The target was a bacterial polymerase nucleotidyl transferase domain-containing protein.

Target sequence: MKVNGTLAISDGALEAFCRKWKIQEFALFGSVLRDDFGPDSDVDVLVSFQPGAEWDLFDVVDMQNELATVFGRKVDLFDRGAVEQSRNPFRRRGILRNARVVYARG

Starting minibinder sequence: MTVEEKEKEIRRQLTRKGARFYPKEIRENEKELREMIEETLRENTLSDEEYREISRRLSEALEAAAEIARNMLELMQ

In silico complex, binder last:
């Protein structure tokens, strides 16, 4: 899929990642969705996990490393639950309303 | 067993000892997690080279996990 004017990723690679890690929803947010996204910009991703998914200390690191391969650059992984619990209503609303879902388990 | 296979087994042992990804616990207990890693390495049969390499890999991974935990906790503030 084409993510923005300069970044495209494999749908198959993203789907394989999401199936492996029991992702319920995978979304993009932040600069990757805006015109100020540059060659050195990190990709901010927002994920929710299927019920019952439990990950060890190192699994989240493995997820970020695998996503860096999928996107060809550093990826910052955020849990949707953490964003929904943010005490900053402007940050919470800004992220959740502007996030672009690119994978959802049907 | 390869170094990768030994590391994977040590990761399983750490999980059984309670090393799970809980952002607040990682933030508050990073020293204790480092000590648990070293203790677990000593409980395994490793050459000096394997010990150094797995210790380095797990220490770097803990630093990465702590950074991820900090990012998530900052969002919750």

All structures and changes in binding described here were computed, not measured.

## Mutant 1: position 71

Asn71→Phe was predicted to impair binding severely. In the starting design, Asn71 on the binder's third helix rested against target Phe78. The mutant could not be placed reliably on the target, so its contacts are unknown. A rigid ring may have been a poor fit beside the target's charged Asp76. The starting design remained the running best.

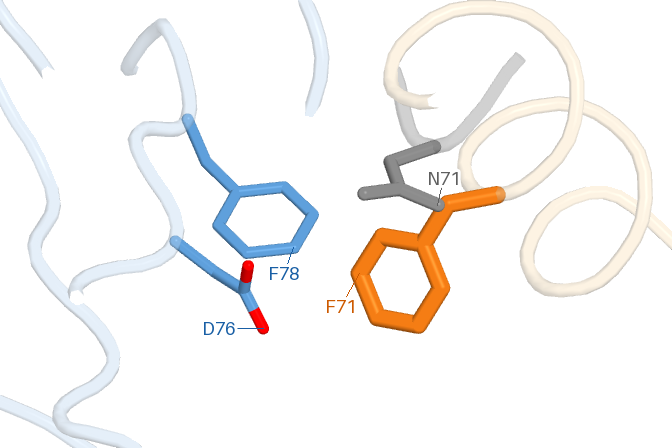
Asn71→Phe laid onto the earlier pose near target Asp76 and Phe78, with the old side chain gray, the new one orange and target residues blue. The close-ups each come from a single predicted structure, whose polar contacts are dashed; the text counts only contacts that most of the models share.

## Mutant 2: position 15

Thr15→Ala was superior by the score and became the running best. Both side chains at this first-helix position only grazed target Asp56, so the contacts do not explain the gain. Alanine's greater preference for helices may have contributed.

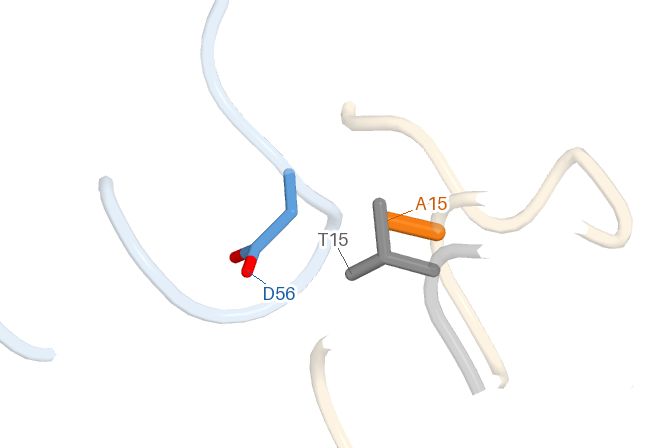
Thr15→Ala beside target Asp56.

## Mutant 3: position 71

Asn71→Lys made the design more likely to bind, by the model. Lysine kept the contact with target Phe78 and also lay against Asp76, forming a salt bridge with it. Binder Met72 gained packing against target Leu77. A flexible chain with a positive tip plausibly suited this pairing of ring and acid, despite the like charge of target Lys74 nearby. The mutation was carried forward.

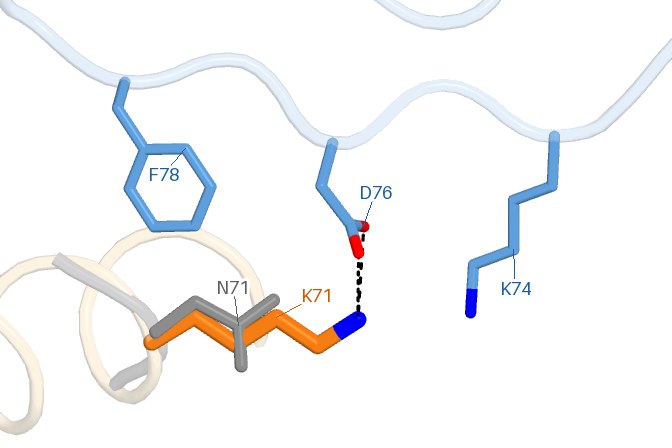
Asn71→Lys with target Lys74, Asp76 and Phe78.

## Mutant 4: position 61

Ala61→Lys left predicted binding about the same. Alanine on the third helix had touched target Phe58, whereas lysine also reached Val61 and formed a salt bridge with Asp62. However, binder Arg11 lost its salt bridge to target Asp56, binder Leu14 left Phe58, and the loop's backbone hydrogen bond to target Leu57 moved from Ala19 to Phe21. Gains and losses may have cancelled, and the mutation was not kept.

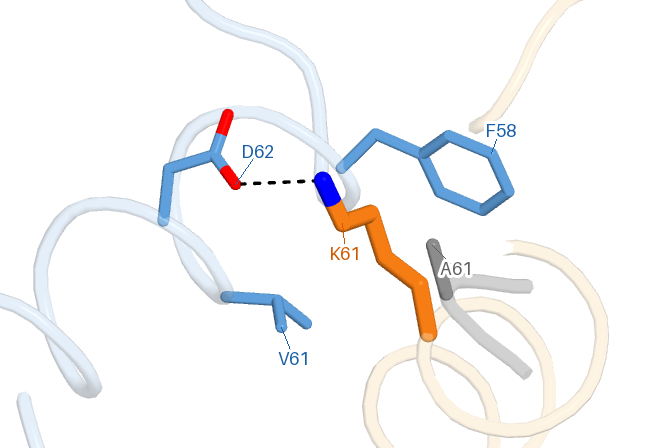
Ala61→Lys with target Phe58, Val61 and Asp62.

## Mutant 5: positions 14, 62 and 75

Leu14→Asn + Leu62→Ser + Leu75→Ala was far inferior by the score and was discarded. Leu14 had covered target Phe58, Leu62 had met target Leu57, and Leu75 had nestled among target Phe78, Val83, Arg91 and Ile95. No dependable complex emerged for the mutant. Removing so much nonpolar surface probably undermined both ends of the interface, though no single mutation can be blamed.

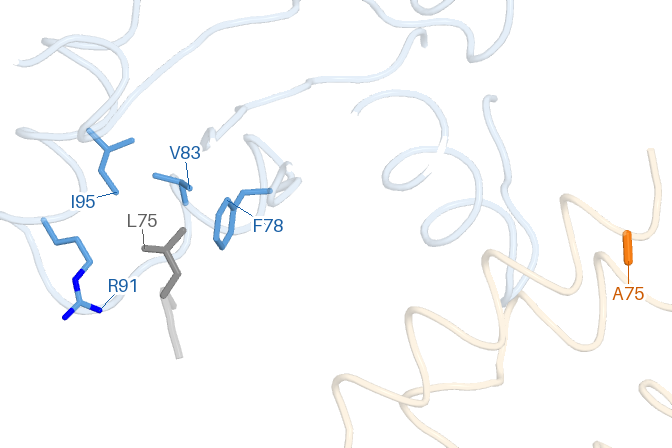
Leu75→Ala laid onto the earlier pose among target Phe78, Val83, Arg91 and Ile95.

## Mutant 6: position 74

With Glu74→Ala, the design was about as likely to bind as the running best, by the model. This residue, late in the third helix, hydrogen-bonded to target Arg91 through its backbone, which alanine did equally well. The acidic side chain therefore seemed dispensable. Binder Met72 slipped off target Leu77, and the running best was unchanged.

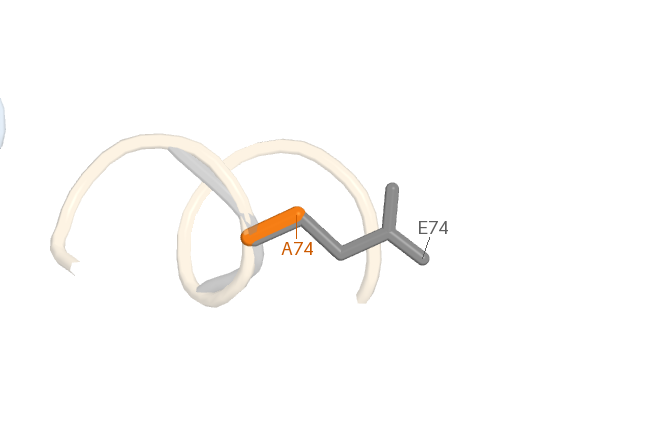
Glu74→Ala, with no target residue close enough to be drawn.

## Mutant 7: position 62

Leu62→Ile was predicted to impair binding greatly and was not adopted. Leucine had packed against target Leu57, but isoleucine met Phe58 instead. Binder Phe21 and Ala65 gained contact with Leu57, while Ala19 lost its backbone hydrogen bond to that residue and Met72 left target Leu77. Isoleucine branches closer to the backbone, which may have disturbed the third helix's fit even though the side chain stayed hydrophobic.

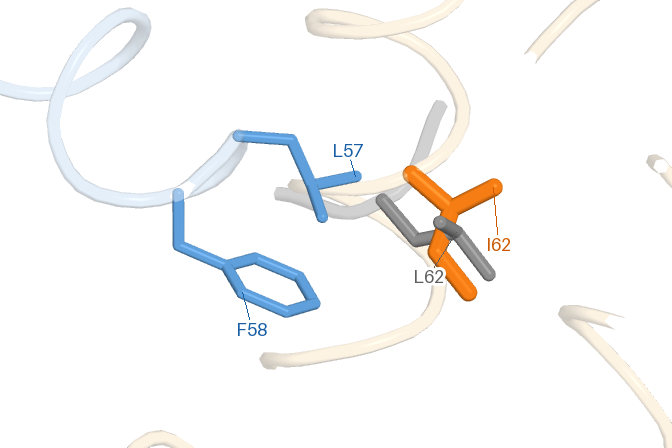
Leu62→Ile with target Leu57 and Phe58.

## Mutant 8: positions 20 and 74

Arg20→Leu + Glu74→Arg was much less likely to bind, by the model, and was set aside. Arg20, in the loop after the binder's first helix, had formed a salt bridge with target Glu54. Leucine instead lay against target Asp56, whose charge it could not complement. The Arg11 salt bridge to Asp56 and the Ala19 hydrogen bond to Leu57 also disappeared. Arg74 kept the backbone bond to target Arg91 but added positive charge in its vicinity, so either mutation could have contributed.

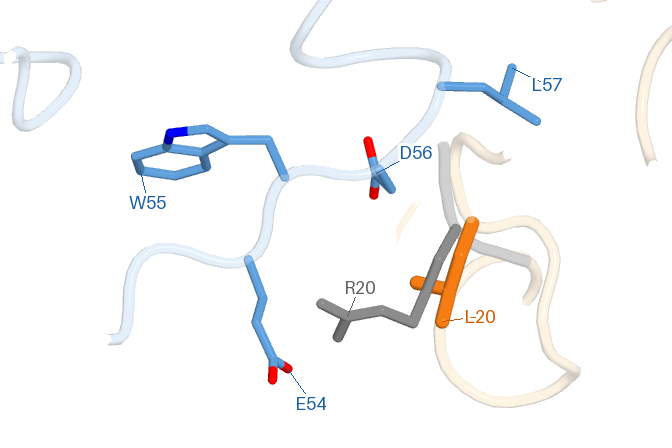
Arg20→Leu with target Glu54, Trp55, Asp56 and Leu57.

## Mutant 9: positions 71, 75 and 77

Lys71→Leu + Leu75→Asn + Gln77→Tyr fell far below the running best by the score, and none of these mutations was retained. The mutant had no trustworthy placement on the target. Leucine could not reproduce the salt bridge from Lys71 to target Asp76, and asparagine seemed ill suited to the largely nonpolar site of Leu75. The terminal Gln77 had bonded to target Arg91 through its backbone, leaving the effect of tyrosine unclear.

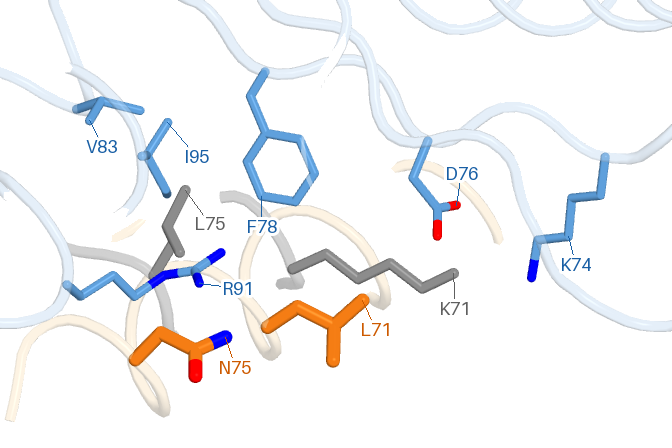
Leu75→Asn + Lys71→Leu with target Lys74, Asp76, Phe78, Val83, Arg91 and Ile95.

## Mutant 10: positions 20 and 26

For Arg20→Leu + Ile26→Val, the prediction was a large impairment of binding, and the running best stood. Leu20 gave up the salt bridge to target Glu54 and found no stable partner. Valine, on the second helix, packed against target Leu57 as isoleucine had. The lost charge pair was the more obvious suspect, although the two mutations were not separated.

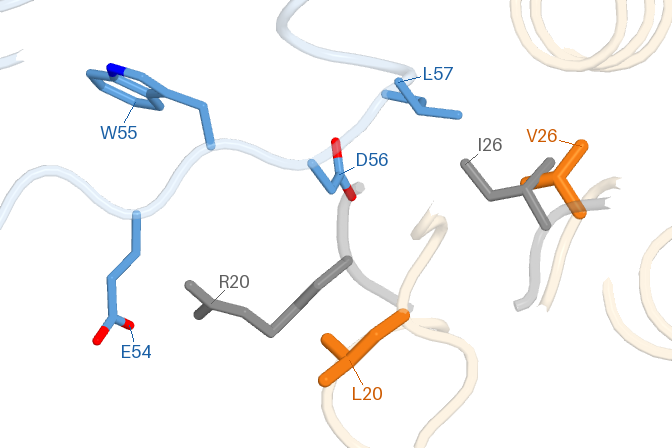
Arg20→Leu + Ile26→Val with target Glu54, Trp55, Asp56 and Leu57.

## Mutant 11: position 72

Met72→Gln was markedly inferior by the score and was not kept. Methionine on the third helix had packed against target Leu77 and Phe78, whereas glutamine merely brushed Leu57, Leu77, Asp79 and Ala82. Binder Arg11 also lost its salt bridge to Asp56, and Ala19 its hydrogen bond to Leu57. In this setting, the amide apparently sacrificed nonpolar packing without finding a polar partner.

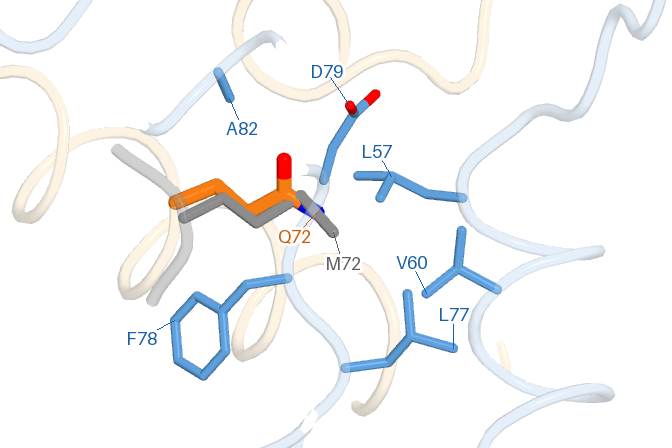
Met72→Gln with target Leu57, Val60, Leu77, Phe78, Asp79 and Ala82.

## Mutant 12: positions 33, 44 and 72

Leu33→Tyr + Asn44→Gln + Met72→Gln was predicted to improve binding and became the running best. On the second helix, tyrosine packed against target Leu57, which leucine had scarcely reached. Loop position 44 had no lasting target contact before or after. This time Gln72 lay against target Phe78 and Asp79 and hydrogen-bonded to the Asp79 backbone.

Elsewhere, binder Phe21 and Ala65 gained packing on Leu57 as Ile26 drew away, and Leu75 exchanged its contacts with target Val83 and Ser86 for one with Phe29. The accompanying mutations may have seated the binder so that glutamine could satisfy its amide, but their individual shares are unknown.

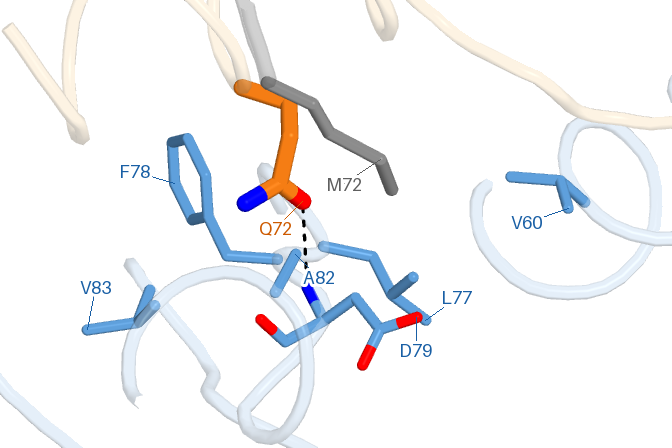
Met72→Gln with target Val60, Leu77, Phe78, Asp79, Ala82 and Val83.

## Mutant 13: positions 19 and 26

By the model, Ala19→Phe + Ile26→Ala was far less likely to bind, and it was dropped. Phenylalanine packed against target Leu57 and Phe58 but lacked the backbone hydrogen bond that Ala19 had made to Leu57. Position 26 remained only marginally in touch with Leu57. The large ring may have displaced the loop, or the small Ala26 may have loosened the binder's own packing.

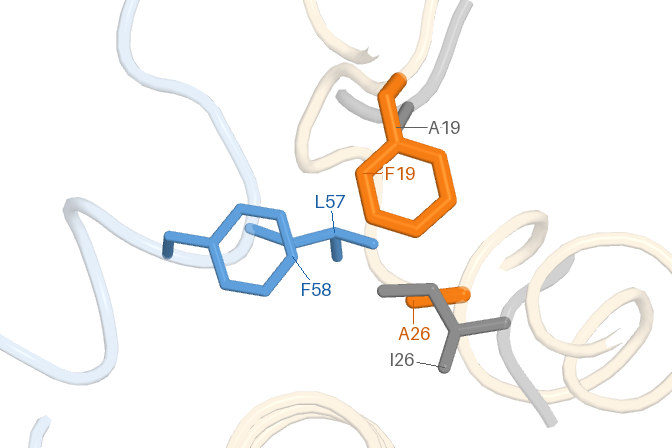
Ala19→Phe + Ile26→Ala with target Leu57 and Phe58.

## Mutant 14: position 21

Phe21→Leu proved greatly inferior by the score, leaving the running best in place. The loop phenylalanine had spanned target Leu57 and Val60. Leucine contacted Leu57 and Phe58 instead and took over the backbone hydrogen bond from binder Ala19, while binder Tyr33 lost its packing on Leu57. New hydrogen bonds from Arg11 and Leu75 apparently did not compensate, suggesting that the ring helped organize the cluster around Leu57.

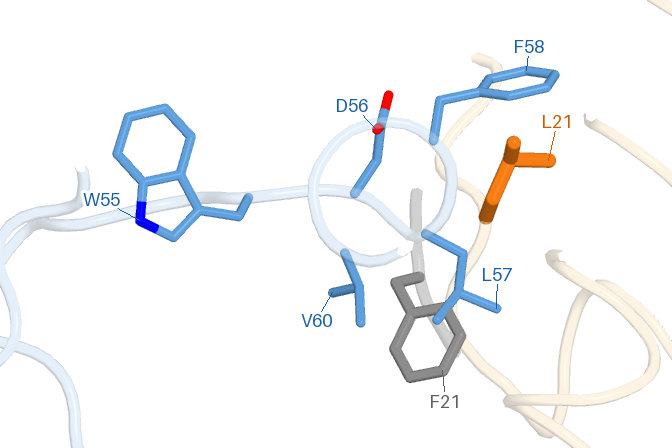
Phe21→Leu with target Trp55, Asp56, Leu57, Phe58 and Val60.

## Mutant 15: positions 19 and 20

Ala19→Gly + Arg20→Leu was predicted to impair binding substantially and was not carried forward. Glycine lost the backbone hydrogen bond to target Leu57, perhaps because it made the loop more flexible. Arg20 had only skimmed target residues Glu54 to Leu57 in this background, and leucine skimmed just Glu54 and Trp55. A lost salt bridge therefore could not explain this result, although removing a positive charge near an acidic loop may still have mattered.

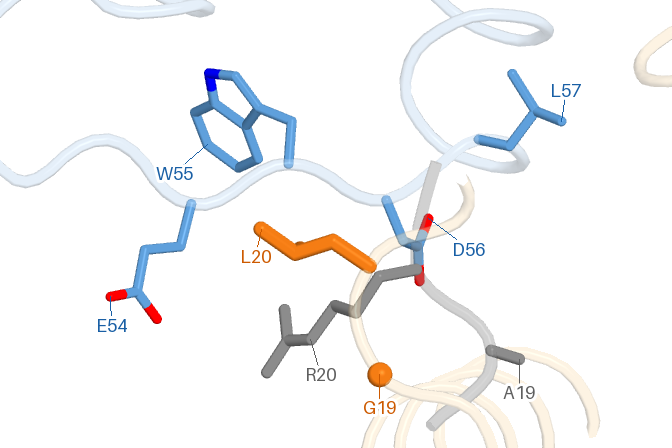
Arg20→Leu + Ala19→Gly with target Glu54, Trp55, Asp56 and Leu57.

## Mutant 16: positions 26 and 61

Ile26→Val + Ala61→Lys was superior by the score and became the running best. Valine packed against target Leu57, which isoleucine had been only grazing. Lys61 again added contact with target Val61 and a salt bridge to Asp62, now without costing the Arg11 and Leu14 contacts. Binder Ala19 gained packing on Leu57 and Ile37 on Phe58, while Ala65 left Leu57 and Gln72 lost its packing on Asp79. Neither mutation was tested alone in this background, so the credit belongs to the pair.

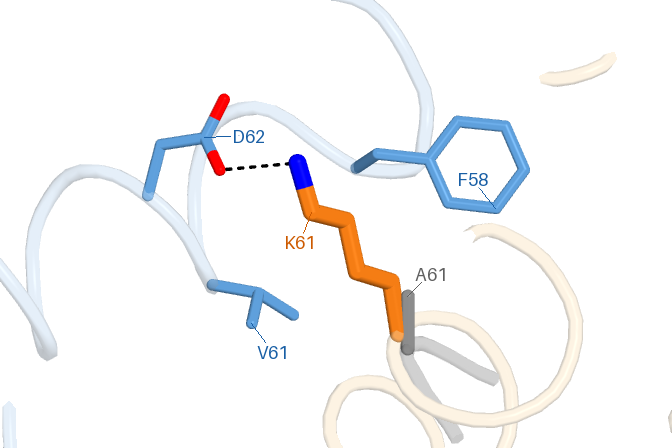
Ala61→Lys with target Phe58, Val61 and Asp62.

## The final design

Mutant 16 was the best design overall, with a confidently modelled interface, and was far superior to the start by the score. It carried Thr15→Ala + Ile26→Val + Leu33→Tyr + Asn44→Gln + Ala61→Lys + Asn71→Lys + Met72→Gln.

Final sequence: MTVEEKEKEIRRQLARKGARFYPKEVRENEKEYREMIEETLREQTLSDEEYREISRRLSEKLEAAAEIARKQLELMQ

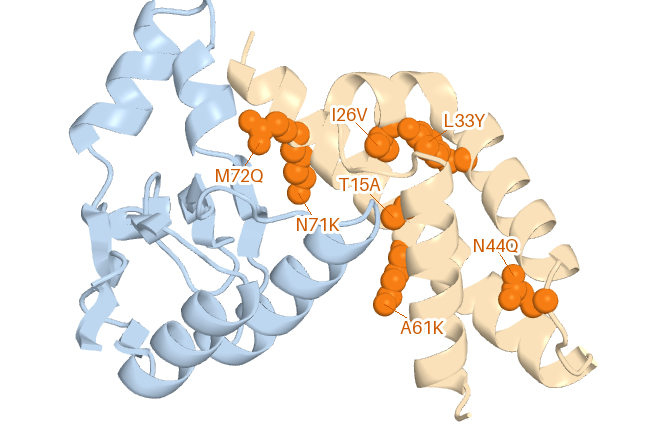
The final complex, with the target pale blue, the binder pale orange and the side chains that differ from the start as orange spheres.

## What the predictions favored

The predictions favored a binder that covered two nonpolar patches. Around target Leu57, Phe58, Val60 and Val61, the binder supplied Leu14, Phe21, Val26, Tyr33, Ile37, Leu58 and Ile68. Shape mattered here: phenylalanine was preferred to leucine at 21, and leucine to isoleucine at 62. Alanine at 19 allowed a backbone hydrogen bond to Leu57. At the second patch, binder Leu75 lay against target Phe78, Arg91 and Ile95, while backbone groups of binder residues 74 to 77 bonded to target Ser86, Asn88 and Arg91.

Long, positive side chains suited the acidic borders. Binder Arg11 paired with target Asp56, Asp59 and Asp62, and Lys71 with Asp76. Lys61, which reached Asp62, and Gln72, which bonded to the Asp79 backbone, were favored only in combination with other mutations.

The predictions argued against phenylalanine at binder position 71 and, less directly because these came in combinations, against leucine at 20, glycine or phenylalanine at 19, and small or polar replacements for Leu14, Leu62 and Leu75.